User: The target is CheE, a chemotaxis protein from an unclassified Caulobacter, possibly just one domain of it. Its binding site lies mostly on helices.

The target sequence is: MSVVKIIPVKHRLSAQMRRAGGLTVEQALSRAGAALEGHRAEAMTAIERTVVKLEAAAGAERETTTPDRIYDLSAEILDIAGLFGAQPLCDASWSLCELADRLRSRGEWEWAGVEVHVRALRFLLTAGYETTPVLKAVIDGLWEVTDRVAKA

The starting minibinder, 63 residues long, is: SPQREAVREFEKEPRELAKIILLILEELNDDDDDDDEEASARAFSILRQVAKDTRKEYMEALR

Backbone model:
């Protein structure tokens, strides 16, 4: 995918400026921003489906769940949340990735911190969009849990 | 913390790349023949892959 990032952008902006009677670069980028927002509902649906998988992995499927499974599911959430600047979801899912990586590397896997992160991710799906003291406290608490596990 | 700072930088890049990629896909879309829902799903899949590649770069840099 990296080749696509460079060459087609130049072509696209050029064509738009010629085609639409002189759409500015700013107008083209504004349209792109609106198109990105059109994917927000699809993104939140995908995040919720991944949270369901995390809940199963940390609950009913615990006996077969690997640390890599927890890491990968959390990274999936992080990638989608990053597309939309969903900062609390990014913070929480990165913290879980780091926790899973630290626990795996130390050989001391435990579920308590993972469970707290998964519950927080569920909460963040239904929380409002504002950075409130509650949201800040949740995020700070998750990172404290992760940071108590020293890097091997 | 370095990791929390990295999350902030990561959040900035995929969003800007996503806008550029959507402009590219709009140019490459064969407008009259494509199903808008199918084209939208393909676009979203590409955006997710770009975000994944970007995240891997940021996380590798912190190792």

How do they meet?

Expert: Every structure and outcome here is computed, and none comes from an experiment. The binder's first helix runs past the target's Trp143, Trp94, Leu36 and Ala32, while its second lies against the target's Ala43, Asp79 and Leu83. Each mutant is compared with the incumbent, the leading design at that point.

User: What happens with binder Gln3 to Asn together with Leu25 to Ile?

Expert: The predicted effect is strongly negative. Gln3 hydrogen-bonds to the target's Glu98 and rests against its Trp143, whereas Leu25 has no lasting partner. The mutant cannot be placed reliably on the target. Asn may be too short, or Ile may suit the helix less well, but the pair does not separate these possibilities.

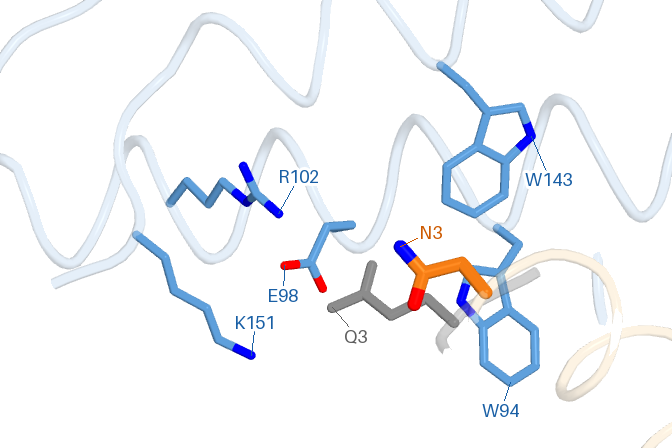
Gln3 to Asn near the target's Trp94, Glu98 and Trp143, with the old side chain gray, the new one orange and target residues blue. The close-ups each come from a single predicted structure, whose polar contacts are dashed; only those that persist from model to model count as bonds in the text.

User: And Leu25 to Val alone?

Expert: Computed binding goes down, again without a trustworthy pose, so the starting design stays. Contacts do not explain this. Val and Ile both branch close to the backbone and favor helices less than Leu, so the cost may lie in the binder's own fold.

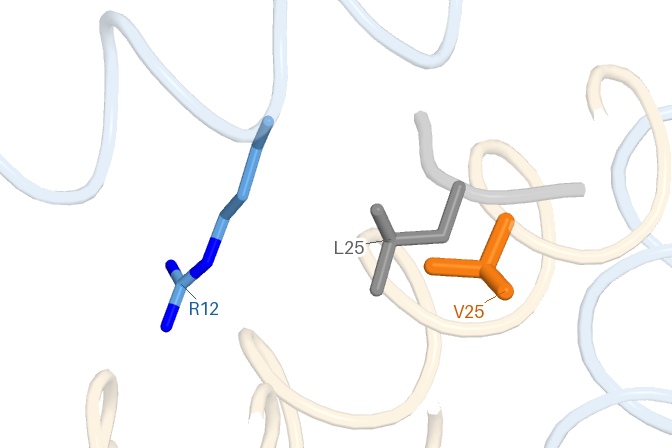
Leu25 to Val, with the target's Arg12.

User: What about Glu13 to Lys with Met59 to Phe?

Expert: This mutant is predicted to bind more tightly and becomes the incumbent. Binder position 13 makes no consistent contact either way. Met59 lies against the target's Trp94 and Cys97, while Phe59 meets its Tyr71 and Trp94. The binder's Tyr58 also reaches that tryptophan, though some contacts elsewhere lapse. A ring among aromatic neighbors is a plausible gain, but the swaps arrive together.

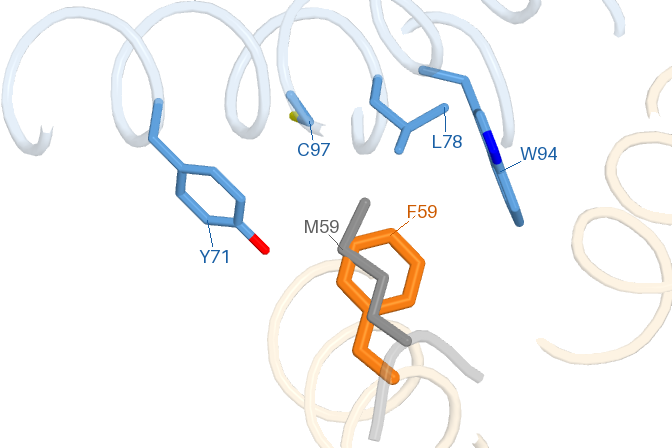
Met59 to Phe among the target's Tyr71, Leu78, Trp94 and Cys97.

User: How does Glu26 to Asn fare?

Expert: Computed binding holds level, so Glu26 stays. Its salt bridge to the target's Arg31 disappears, and the neutral Asn finds no replacement partner. That ion pair appears to contribute little.

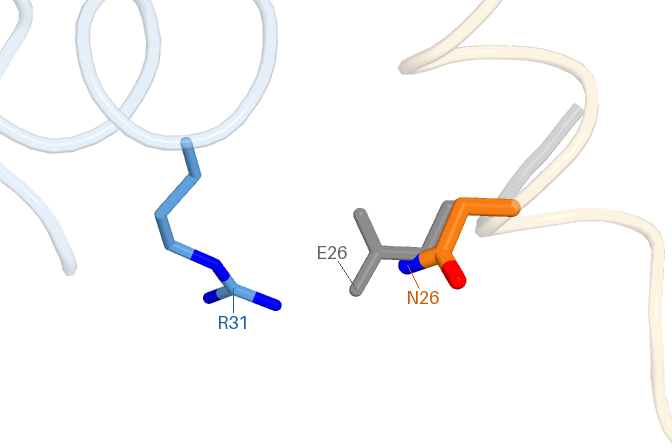
Glu26 to Asn beside the target's Arg31.

User: What does Pro14 to Ser do?

Expert: Computed binding goes up sharply, making this the incumbent. Both residues only graze the target's Leu83, so direct contact hardly explains it. Proline lacks the backbone hydrogen that a helix uses for bonding, and removing it may let the first helix settle better. Elsewhere, the binder's Leu47 regains the target's Leu83 and its Lys19 meets the target's Gly33, while its Tyr58 slips off Trp94.

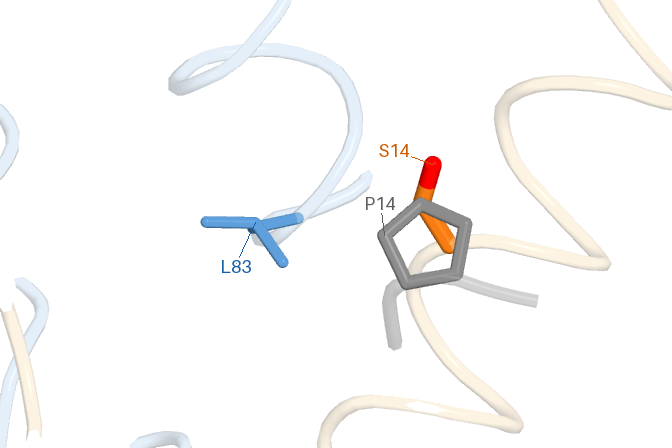
Pro14 to Ser near the target's Leu83.

User: And Ile24 to Glu?

Expert: The predicted effect is positive, and Glu24 joins Lys13, Ser14 and Phe59 in the incumbent. Ile24 has no regular partner, but Glu lies along the target's Arg12 and forms a salt bridge with it. The binder's Ile20 also gains the target's Val9 and Arg12, and its Leu23 gains the target's Gln16. The complementary charge probably helps draw in this edge of the site.

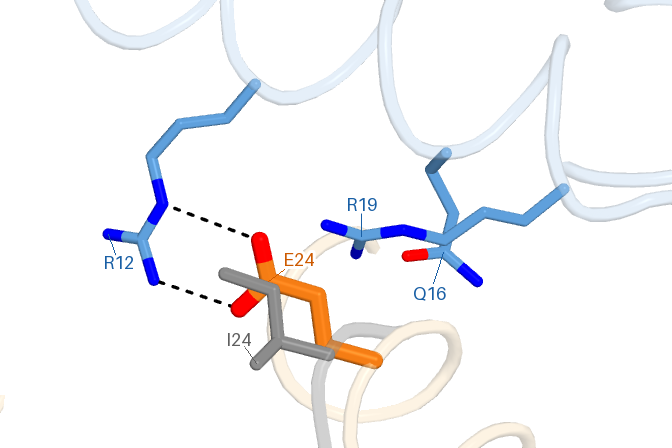
Ile24 to Glu, with the target's Arg12, Gln16 and Arg19.

User: What comes of Ile20 to Leu?

Expert: The predicted effect is neutral, and the swap is not kept. Ile20 touches the target's Val9 and Arg12, while Leu holds on to neither, suggesting that these contacts are dispensable.

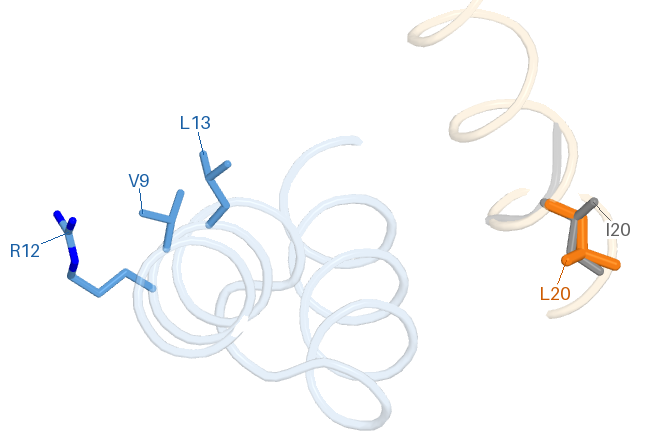
Ile20 to Leu near the target's Val9, Arg12 and Leu13.

User: Does Lys12 to Glu change anything?

Expert: It is expected neither to help nor to hurt, so Lys12 remains. Neither side chain engages the target, which probably explains why reversing the charge matters so little.

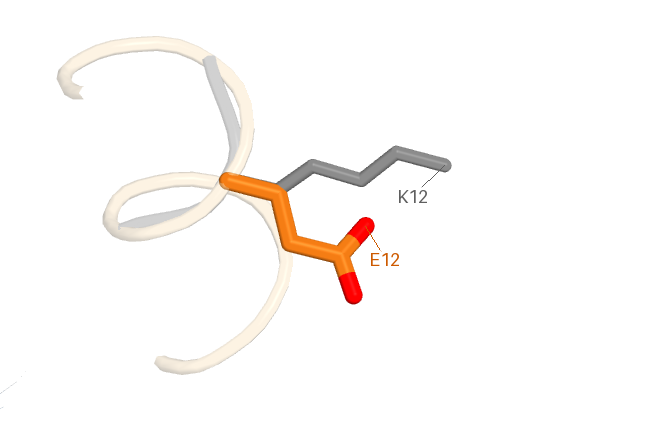
Lys12 to Glu, with no target residue near enough to be drawn.

User: How about Lys19 to Tyr plus Ile20 to Leu?

Expert: Computed binding is essentially unchanged, and the incumbent stands. Tyr19 keeps the lysine's contacts with the target's Ala32 and Gly33 and adds its Leu29 and Leu36. Leu20 again lets go of the target, and the binder's Ala18 loses the target's Leu36. The larger ring may be redistributing contact more than strengthening it.

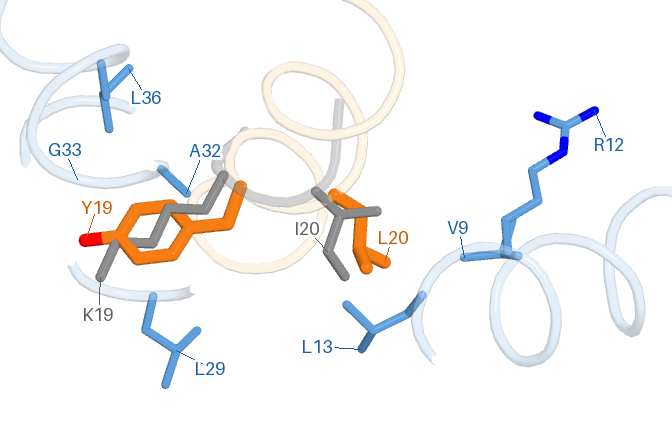
Lys19 to Tyr and Ile20 to Leu, with the target's Val9, Arg12, Leu29, Ala32, Gly33 and Leu36.

User: And Lys12 to Glu combined with Ile20 to Leu?

Expert: The pair is predicted to bind about as tightly as the incumbent and is set aside. Binder position 12 stays out of contact, Leu20 gives up the target's Val9 and Arg12, and the binder's Leu23 loses the target's Gln16. The result matches each swap alone.

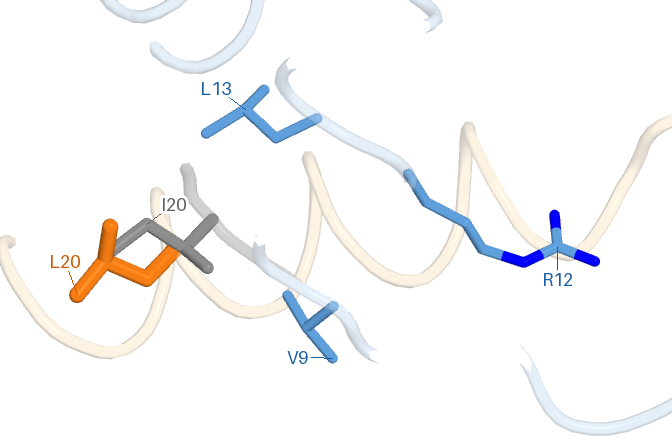
Ile20 to Leu beside the target's Val9, Arg12 and Leu13.

User: What is the effect of Glu9 to Lys?

Expert: Computed binding stays about where it is, and Glu9 is retained. Neither residue has a persistent target partner. Contacts shuffle elsewhere, with the binder's Phe59 trading the target's Leu78 for Glu98, to no net predicted benefit.

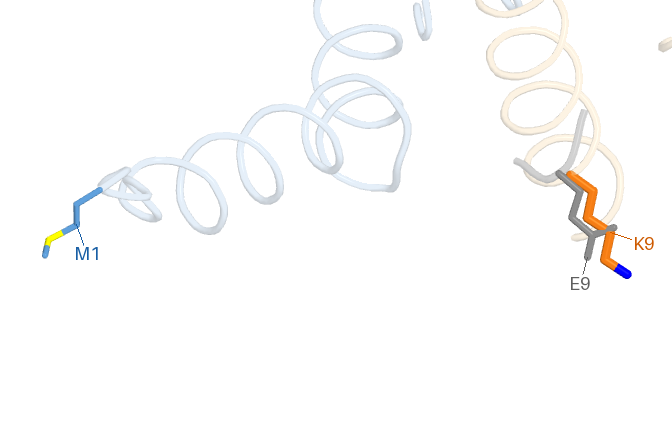
Glu9 to Lys, with the target's Met1.

User: What about Tyr58 to Ala?

Expert: No real change is predicted, and the incumbent keeps Tyr58. Both Tyr and Ala merely brush the target's Trp94, so this ring seems to add little to the interface.

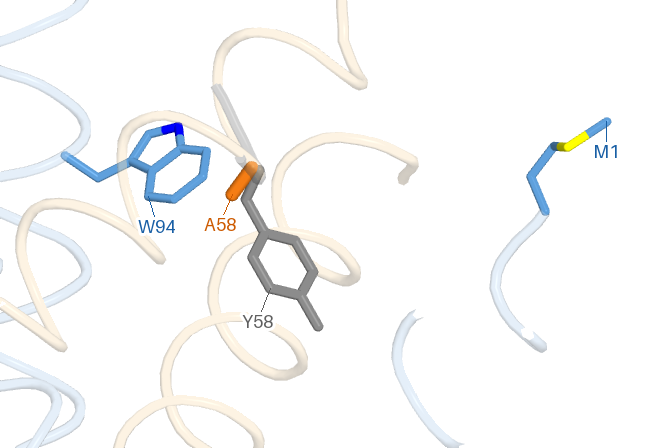
Tyr58 to Ala, with the target's Met1 and Trp94.

User: How does Lys19 to Tyr do with Phe44 to Trp?

Expert: The predicted effect is negligible, so neither is adopted. Tyr19 again adds the target's Leu29 and Leu36. Phe44 sits against the target's His39, Glu42, Ala43 and Ala46. Trp gives up Ala46, reaches the target's Ile80, Leu83 and Phe84, and hydrogen-bonds to its Glu42. There is room for the bigger ring, but losses along the binder's first helix may offset the gains.

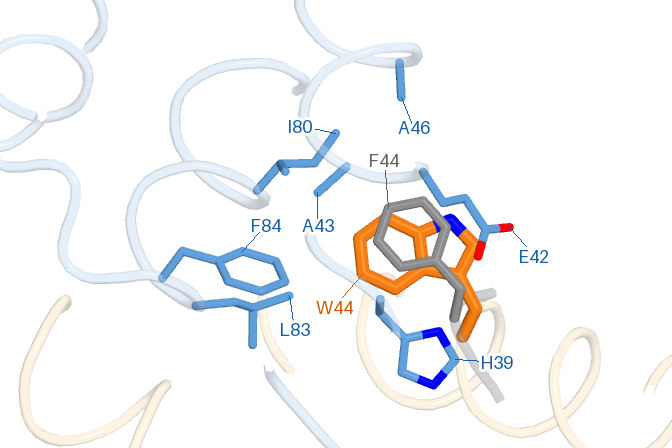
Phe44 to Trp amid the target's His39, Glu42, Ala43, Ala46, Ile80, Leu83 and Phe84.

User: And Arg4 to Trp?

Expert: Computed binding comes out much the same, so Arg4 stays. It forms a salt bridge with the target's Asp140 and leans on its Trp143. The new ring loses the bridge, keeps Trp143 and adds the target's Asp91, Trp94 and Ile139. Broader surface contact may be compensating for the ion pair.

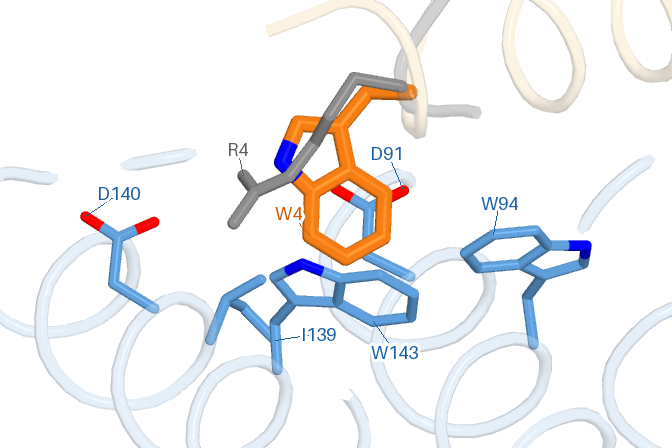
Arg4 to Trp, with the target's Asp91, Trp94, Ile139, Asp140 and Trp143.

User: What if Lys13 goes back to Glu?

Expert: The predicted effect is neutral, and Lys13 remains. Lys only skims the target's Val9, and Glu has no stable partner. This points to Phe59 as the likely source of their earlier joint gain, although the binder has changed since then.

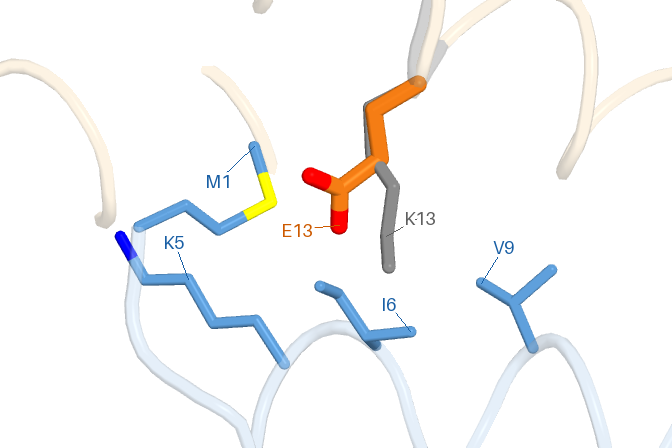
Lys13 to Glu near the target's Met1, Lys5, Ile6 and Val9.

User: What does Gln3 to Glu give?

Expert: Computed binding hardly moves, so Gln3 is kept. In the incumbent it hydrogen-bonds to the target's Trp94 and touches its Trp143. Glu contacts both rings without that bond, suggesting the bond is not essential. Since Glu matches Gln in length, this leaves open whether the shorter Asn is tolerated.

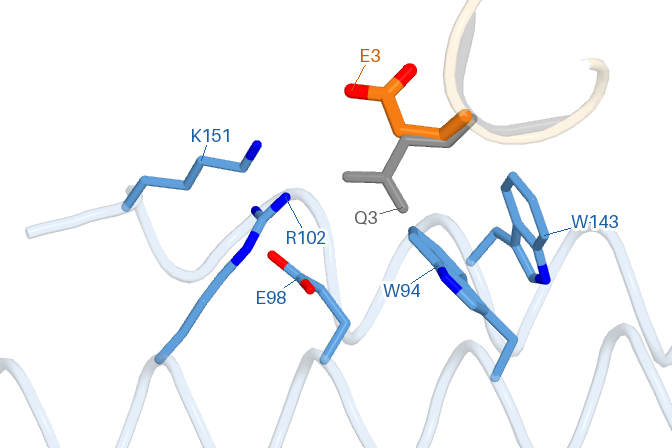
Gln3 to Glu, with the target's Trp94, Glu98, Arg102 and Trp143.

User: And Arg55 to Tyr?

Expert: This swap is expected to hurt badly and is dropped. Arg55 stretches past the target's Ala75 and Leu78 to form a salt bridge with its Asp79. Tyr keeps Leu78, hydrogen-bonds to the target's Tyr71 and touches its Trp94, but abandons Ala75 and Asp79. The binder's Arg48 also loses its bridge to the target's Glu76. Aromatic contact apparently cannot replace charge pairing on this acidic stretch.

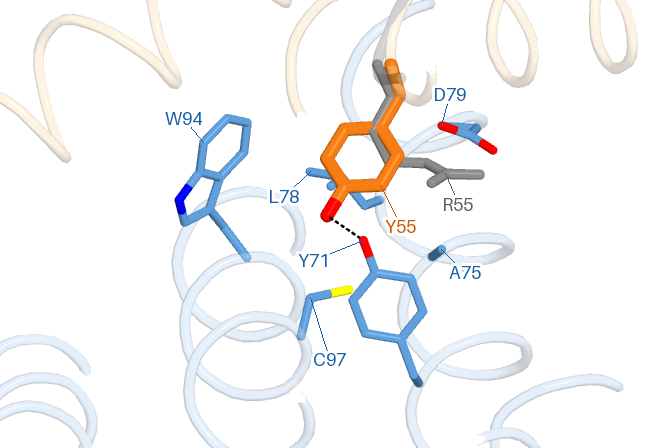
Arg55 to Tyr, with the target's Tyr71, Ala75, Leu78, Asp79 and Trp94.

User: Which design leads overall?

Expert: The one carrying Glu13 to Lys, Pro14 to Ser, Ile24 to Glu and Met59 to Phe. It is predicted to bind far more tightly than the start, with a confidently modelled interface.

Its sequence is: SPQREAVREFEKKSRELAKIILLELEELNDDDDDDDEEASARAFSILRQVAKDTRKEYFEALR

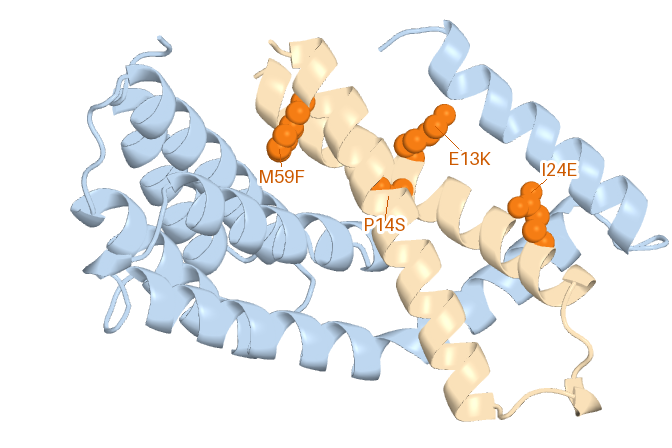
The final complex, with the target pale blue, the binder pale orange and the side chains that differ from the start as orange spheres.

User: So what does this target want from a binder?

Expert: The predictions favor Arg at binder position 55 facing the target's Asp79, an acid at 24 facing its Arg12, and probably an aromatic ring at 59 among its Tyr71, Leu78, Trp94 and Cys97. They also favor Ser over Pro at 14 and Leu at 25, perhaps for the sake of the helix.

In the model, the binder's nonpolar Val7, Phe10, Leu22, Leu23 and Leu47 supply further contact, though none is varied here. Binder positions 4, 19 and 44 accept larger rings without predicted gain, and 9, 12 and 13 tolerate either charge. The changes to avoid are Tyr at 55, a return to Pro at 14, Val at 25, and Asn at 3 combined with Ile at 25. Extra contacts alone do not reliably raise computed binding.